# Interface edits in an antibody Fv against a Devosia plasmid stabilization protein

The target is a plasmid stabilization protein from Devosia.

Target sequence: MTVTISEEAQGDLESIAYFIGMDNPLRAASFVEELVAHCHTLVDHPLRYPLVPDFEERNLRRMPYRGYSVFYQVTGKDVAVIHILNDARDHRTILES

Starting Fv, numbered sequentially along each chain: VH: QVQLVQSGAEVKKPGSSVKVSCKASGGSISKSIISWVRQAPGQGLEWMGWIMPISGTTNYAQKFQGRVIITADESSNTAYMELNSLKSEDTAVYYCAKTDVRPGPSGGHYYIKYFAIWGQGTMVTVSS VL: DIVLTQTPLSLPVSLGDQASISCRSSQSPSEFSFLNHLHWYLQKPGQSPKLLIYKTSNRASGVPDRFSGSGSGTDFTLKISRVEAEDLGVYFCSQHSVFFELTFGAGTKLELK

In silico complex, binder last:
Amino acid sequence: MTVTISEEAQGDLESIAYFIGMDNPLRAASFVEELVAHCHTLVDHPLRYPLVPDFEERNLRRMPYRGYSVFYQVTGKDVAVIHILNDARDHRTILES
Amino acid sequence: QVQLVQSGAEVKKPGSSVKVSCKASGGSISKSIISWVRQAPGQGLEWMGWIMPISGTTNYAQKFQGRVIITADESSNTAYMELNSLKSEDTAVYYCAKTDVRPGPSGGHYYIKYFAIWGQGTMVTVSS
Amino acid sequence: DIVLTQTPLSLPVSLGDQASISCRSSQSPSEFSFLNHLHWYLQKPGQSPKLLIYKTSNRASGVPDRFSGSGSGTDFTLKISRVEAEDLGVYFCSQHSVFFELTFGAGTKLELK
């Protein structure tokens, strides 16, 4: 079982780091570390978080972490993190693309 | 094709200021980052700072903080760099450079800080 | 700040030679490679710099495939498989990171023997 952070989610992490780092570079670094570590916890019991409403056919699940949402898919024995988005944003437009 | 055209060469005295313009044609500066980079004669490249024209947000290299002012005018599609309290070591070619605008994965814009498009350079000579 | 050290500072070649230029950063901005960006530029005499390679290994539009970039961590390399006359000039590496100011290496002059 592997957890892979997609190119899209890596871009999300860069954007989060850039946003926080404008005011607090050390916190940006530590928070990205936390988010990545939290994504890798999905190696254990990846189905424990609910499917995202209206995206069930894509097997998209949401794991919350400290004001952010980790959107991921489970395919066989692998986990793919698709997006990591701030909870205050409208996720539907981003997820539909 | 987007092109960046800079203002002409300037000769300045120590203690004065210079303001270099960077006009874009063939595309808009609004969804980009405009950086300023200088090169002293026979030397390497030195980043001075950037502006995001759409918001007016700036970020200056620590070396130039307090001496440099970077602005943009979206209506004229032009960015500006003003360097104050000039010294002889400020003699250099000053370049503007533009990064490509890419839609961000989080629904915002994600800018990659590499310089795909450069202006022709503006020589600023500071001498008595 | 991140200091980029390029070696060699001057690289004499004959046309058709393979060339290799090193860029070493004083530290990695982040343990995560996707937050560490290294780019390469070529500046020909009397011209502005031109982007060659972005994000370590991606060729910019119009750059011939004889140019390749590689590396990770603090060690990065630009290779030219067969040097042509149009490749002569000064090569600069550049790093950017959300955590550190953008910096350039001192440059490597590729010149004829």
């Amino acid at each position: 079982m592997t957890v892979t952070i997609s190119e899209e989610a890596q871009g999300d992490l860069e954007s989060i780091a850039y946003f926080i780092g404008m005011d607090n570079p050390l916190r940006a670094a530590s928070f990205v570390e936390e988010l990545v570590a939290h994504c890798h916890t999905l190696v254990d019991h990846p189905l424990r978080y609910p499917l995202v409403p209206d995206f069930e056919e894509r097997n998209l699940r949401r794991m919350p972490y400290r004001g952010y949402s980790v959107f991921y898919q489970v395919t066989g024995k692998d986990v793919a993190v698709i997006h990591i988005l701030n909870d205050a944003r409208d996720h539907r437009t981003i997820l539909e693309s | 094709q987007v092109q960046l055209v800079q203002s002409g060469a300037e000769v300045k005295k120590p203690g004065s200021s210079v303001k270099v313009s960077c006009k874009a044609s063939g595309g808009s500066i609004s969804k980009s980052i405009i950086s300023w980079v200088r090169q002293a004669p026979g030397q390497g490249l030195e980043w001075m700072g950037w502006i995001m024209p759409i918001s007016g947000t700036t970020n200056y290299a620590q070396k130039f903080q307090g001496r440099v002012i970077i602005t943009a005018d979206e209506s004229s599609n032009t960015a500006y760099m003003e360097l104050n309290s000039l010294k002889s070591e400020d003699t250099a070619v000053y370049y503007c450079a533009k990064t490509d605008v890419r839609p961000g994965p989080s629904g915002g814009h994600y800018y990659i800080k590499y310089f795909a498009i450069w202006g022709q350079g503006t020589m600023v000579t500071v001498s008595s | 700040d991140i200091v980029l050290t390029q070696t060699p500072l001057s690289l004499p070649v004959s046309l058709g030679d393979q060339a290799s230029i090193s860029c070493r950063s004083s530290q990695s901005p982040s343990e995560f490679s996707f937050l560490n960006h290294l780019h390469w530029y070529l500046q020909k005499p009397g011209q502005s710099p031109k982007l060659l390679i972005y994000k370590t290994s991606n060729r910019a539009s119009g750059v011939p495939d004889r140019f390749s970039g590689s590396g990770s961590g603090t060690d990065f390399t630009l290779k030219i498989s067969r040097v042509e006359a149009e490749d002569l000039g000064v090569y600069f590496c550049s790093q950017h990171s959300v955590f550190f100011e953008l910096t350039f290496g001192a440059g490597t002059k590729l010149e004829l023997k």

All structures and binding effects described here are computed predictions, and none has been measured.

## 1. Tyrosine at light-chain position 34

Tyrosine in place of light-chain Phe34 is predicted to impair binding. In CDR-L1, the phenylalanine rests against target Gln10 and Leu13, whereas the tyrosine candidate cannot be placed reliably on the target. The added hydroxyl may be hard to bury beside the leucine. The starting design remains the parent sequence, on which the next edit is made.

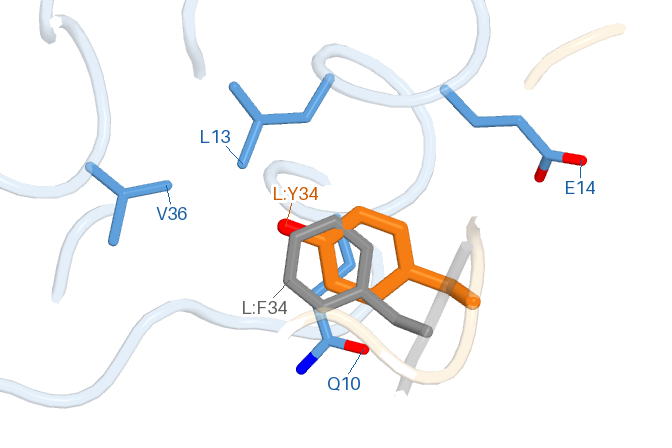
Tyrosine (orange) in place of light-chain Phe34 (gray), with target Gln10, Leu13, Glu14 and Val36 in blue. The close-ups each come from a single predicted structure, whose polar contacts are dashed; only those that persist from model to model count as bonds in the text.

## 2. Isoleucine at light-chain position 35

Isoleucine in place of light-chain Leu35 is disfavored by the calculation and is dropped. The leucine lies against target Glu14, but the candidate has no well-defined binding mode. Both side chains are hydrophobic and equal in size, so isoleucine's branch near the backbone may be what fits poorly.

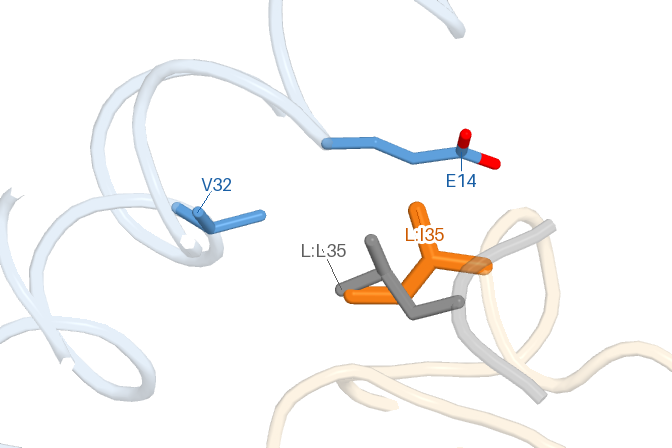
Isoleucine in place of light-chain Leu35, with target Glu14 and Val32.

## 3. Arginine at heavy-chain position 105

With arginine in place of heavy-chain Pro105, the Fv is less likely to bind, by the model. This CDR-H3 proline sits against target Glu8 and Gly11, and no dependable arrangement emerges with arginine. Its positive charge could in principle complement Glu8, but proline's compact, rigid ring may matter more. The parent sequence stands.

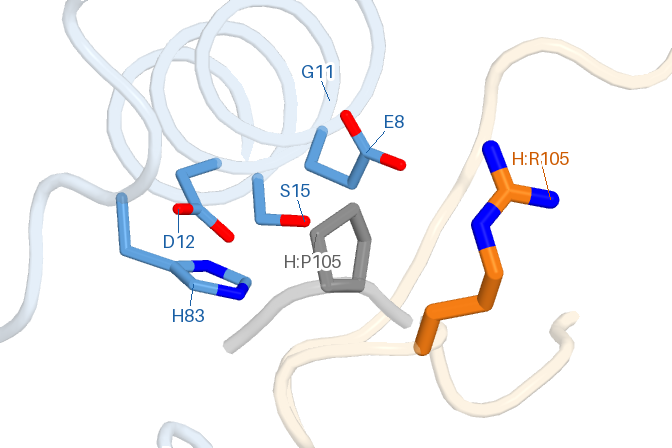
Arginine in place of heavy-chain Pro105, with target Glu8, Gly11, Asp12, Ser15 and His83.

## 4. Tyrosine at heavy-chain position 105

Tyrosine in place of heavy-chain Pro105 reduces predicted binding and is not kept. Proline's fit against target Glu8 and Gly11 again gives way to an uncertain complex. Two chemically different large residues fare alike, suggesting limited room or a need for proline's backbone constraint.

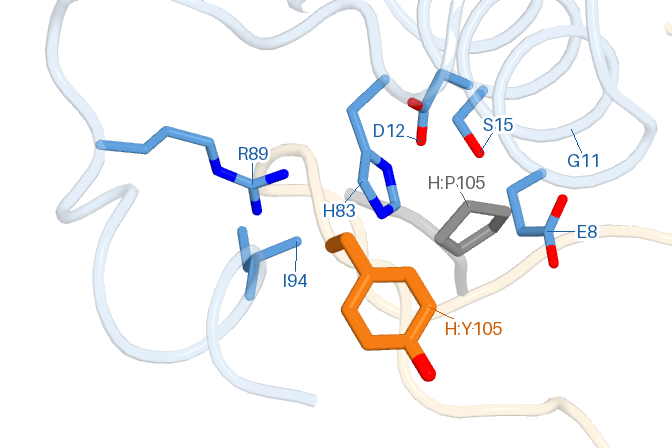
Tyrosine in place of heavy-chain Pro105, overlaid on the parent pose, with target residues including Glu8, Gly11, Asp12 and Arg89.

## 5. Arginine at heavy-chain position 50

Arginine in place of heavy-chain Trp50 is predicted to impair binding, so tryptophan stays. This CDR-H2 residue has no persistent target contact, and the candidate's placement is unresolved, so contacts do not explain the result. The ring may support the neighboring loops.

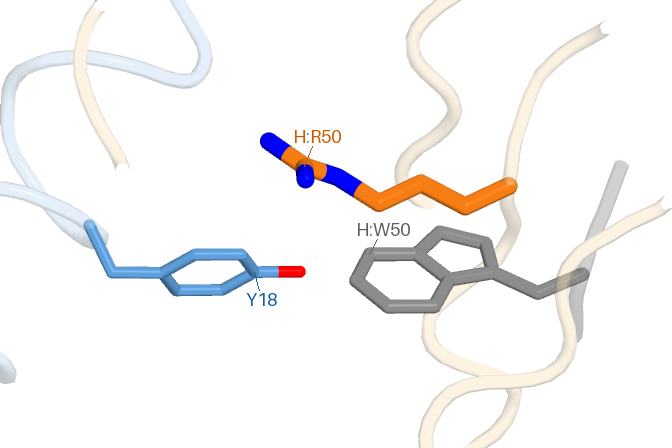
Arginine in place of heavy-chain Trp50, with target Tyr18.

## 6. Leucine at light-chain position 32

Leucine in place of light-chain Phe32 is predicted to improve binding. The phenylalanine contacts target Val32, Glu33 and Val36, and leucine keeps the latter two as the Fv shifts. Heavy-chain Ile33 and Met52 now meet target Tyr18, and heavy-chain Ile54 reaches target Met22.

Heavy-chain Ser106 loses its hydrogen bonds to target Asp12 and Arg89, but light-chain Glu31 also escapes the like charge of target Glu33. The smaller side chain may allow a seating with better hydrophobic packing and less repulsion. This candidate becomes the parent sequence.

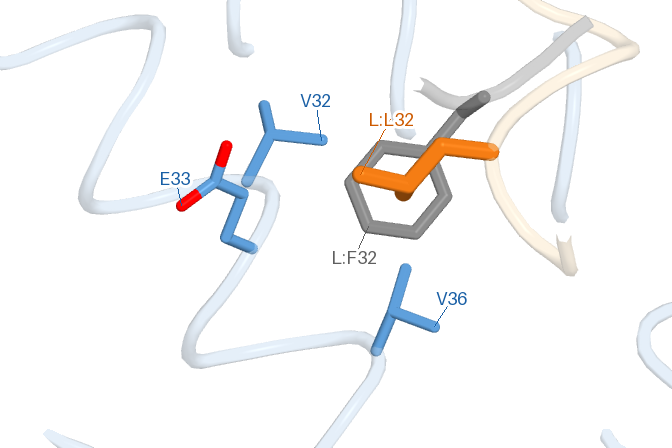
Leucine in place of light-chain Phe32, with target Val32, Glu33 and Val36.

## 7. Serine and glutamate at light-chain positions 34 and 98

Serine in place of light-chain Phe34, together with glutamate in place of light-chain Val98, is strongly disfavored by the calculation. In the parent, Phe34 covers target Gln10 and Leu13, while Val98 in CDR-L3 touches target Glu14. The candidate has no reliable pose. Serine removes an aromatic surface and glutamate could repel Glu14, but their effects cannot be separated. Neither is kept.

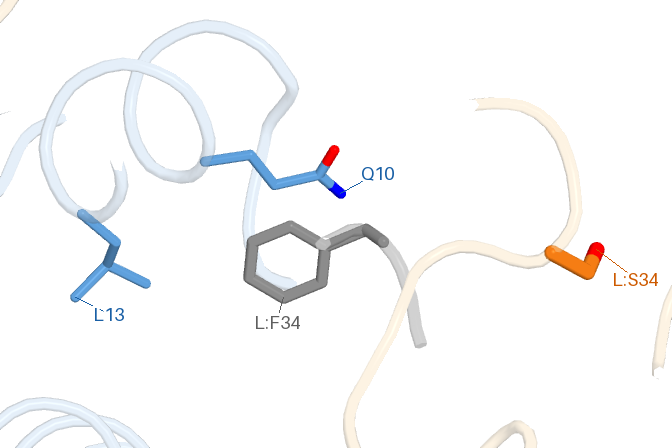
Serine in place of light-chain Phe34, overlaid on the parent pose, with target Gln10 and Leu13.

## 8. Arginine at heavy-chain position 105, in the current parent

Arginine in place of heavy-chain Pro105 again reduces predicted binding and is discarded. This time neither residue holds a steady contact with the target. Elsewhere, heavy-chain Ser55 loses its packing against target Met22, and heavy-chain His109 loses a hydrogen bond to target Asp12. The cost appears indirect, consistent with proline shaping CDR-H3.

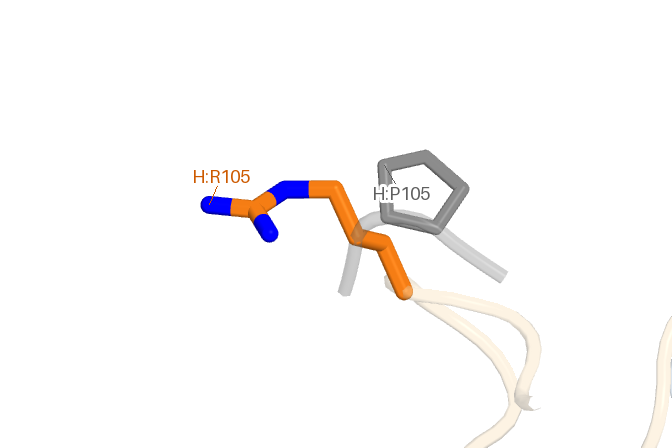
Arginine in place of heavy-chain Pro105, with no target residue near enough to draw.

## 9. Tyrosine at light-chain position 34, in the current parent

With tyrosine in place of light-chain Phe34, the candidate is far less likely to bind, by the model. Phenylalanine still lies against target Gln10 and Leu13, while tyrosine leaves the complex poorly defined. Its predicted cost in both backgrounds suggests that this site prefers a wholly nonpolar ring. Phe34 is retained.

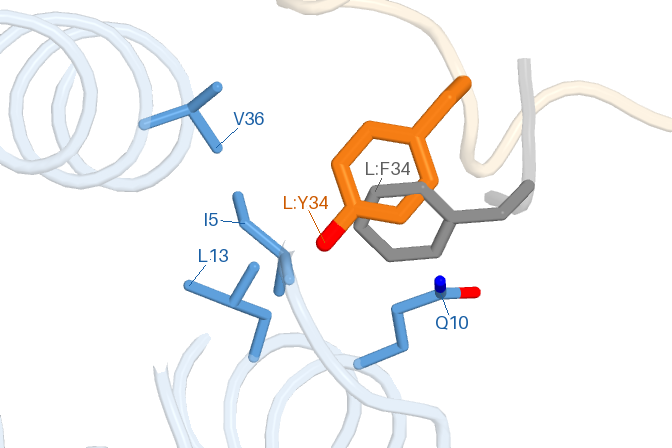
Tyrosine in place of light-chain Phe34, with target Ile5, Gln10, Leu13 and Val36.

## 10. Proline and leucine at light-chain positions 31 and 99

With proline in place of light-chain Glu31 and leucine in place of light-chain Phe99, predicted binding is greatly improved. The glutamate only grazes target Val36 and His40, and the proline similarly brushes target Glu33 and Val36. Phe99 contacts target Ala17, Ala28 and Ala29, of which leucine keeps Ala29. Heavy-chain Ser106 gains a hydrogen bond to target Arg89.

Proline may stiffen CDR-L1 while removing a negative charge from an acidic neighborhood, and leucine may sit more easily against the alanines. These modest contact changes do not fully explain the gain, and neither edit can be credited alone. Both enter the parent sequence.

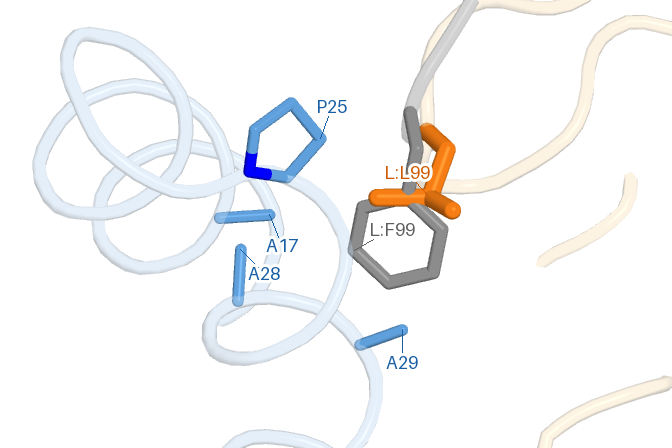
Leucine in place of light-chain Phe99, with target Ala17, Pro25, Ala28 and Ala29.

## 11. Lysine at light-chain position 37

Lysine in place of light-chain His37 is favored by the calculation and is carried forward. Histidine's hydrogen bond to target Glu14 is exchanged for one from lysine to target Gln10. Light-chain Pro31 also settles against target Glu33, and light-chain Leu99 against target Ala28. A longer, flexible donor may let the light chain sit more snugly. Its positive charge may also suit this acidic region, although no salt bridge is seen.

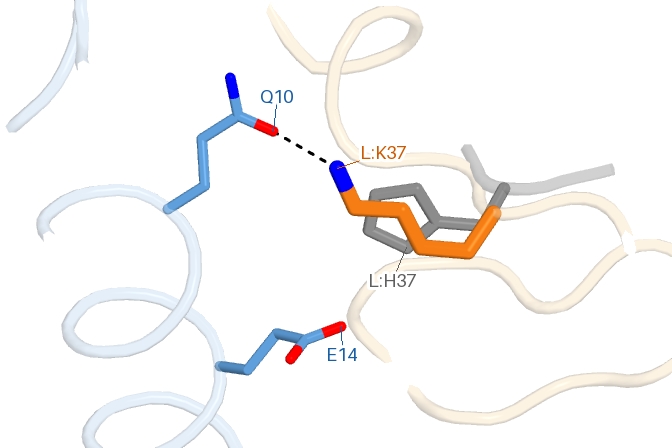
Lysine in place of light-chain His37, with target Gln10 and Glu14.

## 12. Leucine at light-chain position 100

Leucine in place of light-chain Phe100 is predicted to impair binding severely. The phenylalanine presses against target Tyr18, whereas leucine finds no lasting contact. Light-chain Leu99 gains target Pro25, but heavy-chain Tyr110 loses target Phe19, and light-chain Pro31 and Leu35 lose their packing with target Glu33 and Leu13, respectively. The ring's reach to Tyr18 probably helps position both chains. The parent sequence is kept.

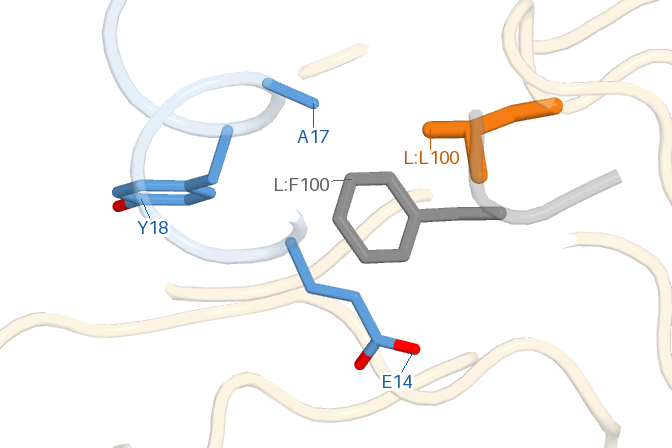
Leucine in place of light-chain Phe100, with target Glu14, Ala17 and Tyr18.

## 13. Proline at heavy-chain position 107

Proline in place of heavy-chain Gly107 leaves predicted binding essentially unchanged. Glycine only skims target Arg89, while proline makes fuller contact. Heavy-chain Ser32 adds a backbone hydrogen bond with target Tyr18, and heavy-chain His109 meets target Ile16 and Phe19 as heavy-chain Tyr110 leaves Phe19. The extra contacts bring no clear computed benefit, and the edit is not adopted.

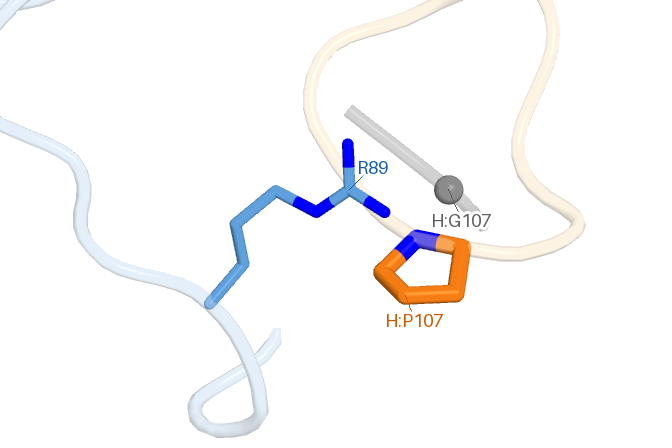
Proline in place of heavy-chain Gly107, with target Arg89.

## 14. Leucine at heavy-chain position 107

With leucine in place of heavy-chain Gly107, the candidate is about as likely to bind as the parent, by the model. Like glycine, leucine makes only glancing contact with target Arg89, and it also brushes target Asn86. Heavy-chain His109 gains contact with target Ile94. The position seems to lie at a tolerant edge of the interface, and glycine stays.

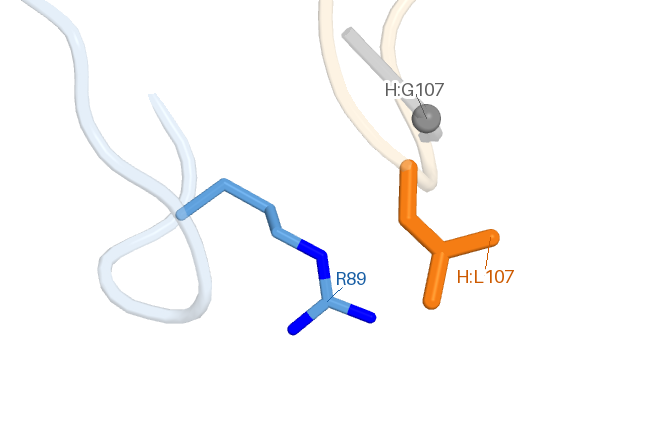
Leucine in place of heavy-chain Gly107, with target Arg89.

## 15. Leucine at light-chain position 37

Leucine in place of light-chain Lys37 sharply reduces predicted binding and is rejected. Leucine cannot supply lysine's hydrogen bond to target Gln10, and the candidate yields no trustworthy placement. Since histidine and lysine both form hydrogen bonds here, the site appears to need a polar side chain.

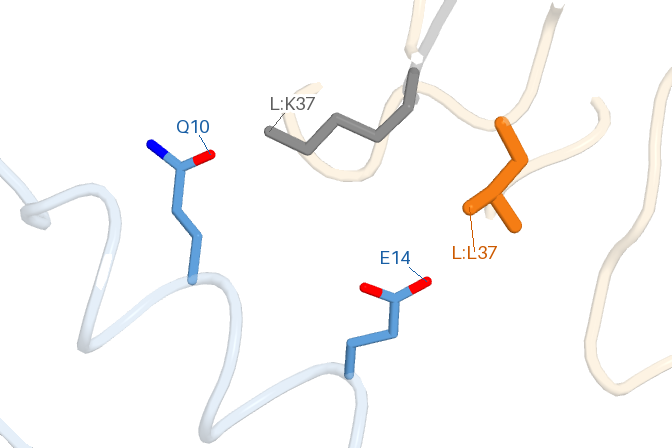
Leucine in place of light-chain Lys37, with target Gln10 and Glu14.

## Final design and target preferences

The best design is candidate 11, which carries light-chain Pro31, Leu32, Lys37 and Leu99. By the model, it is far more likely to bind than the starting Fv, and its interface is predicted with confidence.

Final sequence: VH: QVQLVQSGAEVKKPGSSVKVSCKASGGSISKSIISWVRQAPGQGLEWMGWIMPISGTTNYAQKFQGRVIITADESSNTAYMELNSLKSEDTAVYYCAKTDVRPGPSGGHYYIKYFAIWGQGTMVTVSS VL: DIVLTQTPLSLPVSLGDQASISCRSSQSPSPLSFLNKLHWYLQKPGQSPKLLIYKTSNRASGVPDRFSGSGSGTDFTLKISRVEAEDLGVYFCSQHSVLFELTFGAGTKLELK

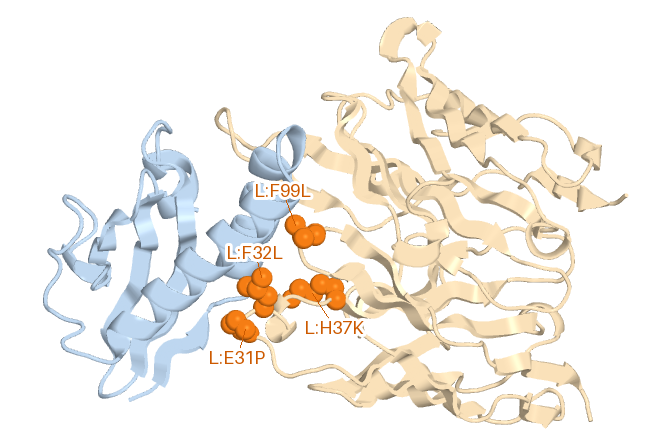
The final complex, with the target pale blue, the Fv pale orange and side chains that differ from the start as orange spheres.

The predictions favor a hydrophobic enclosure around target Tyr18 and Met22. Light-chain Phe100 and heavy-chain Ile33, Met52, Val101, Tyr110 and Ile112 surround Tyr18, while CDR-H2 covers Met22 and bonds to its backbone through heavy-chain Ser55 and Thr57. Heavy-chain Ser106, His109 and Tyr114 add hydrogen bonds to target Arg89, Asp12 and Glu14, respectively. Of these Fv positions, only light-chain 100 is tested, and there the aromatic ring is strongly preferred to leucine.

Along the target's helices, the predictions favor a light chain with leucine at 32 and 35, phenylalanine at 34, and a hydrogen-bond donor at 37, preferably lysine. Light-chain Pro31 and Leu99 are favored as a pair. In the heavy chain, proline is preferred at 105, while 107 tolerates glycine, proline or leucine.

The calculations argue against tyrosine at light-chain 34, isoleucine at 35, leucine at 37, and serine at 34 combined with glutamate at 98. They also disfavor arginine or tyrosine at heavy-chain 105 and arginine at heavy-chain 50, so even a residue without a steady target contact is not necessarily free to change.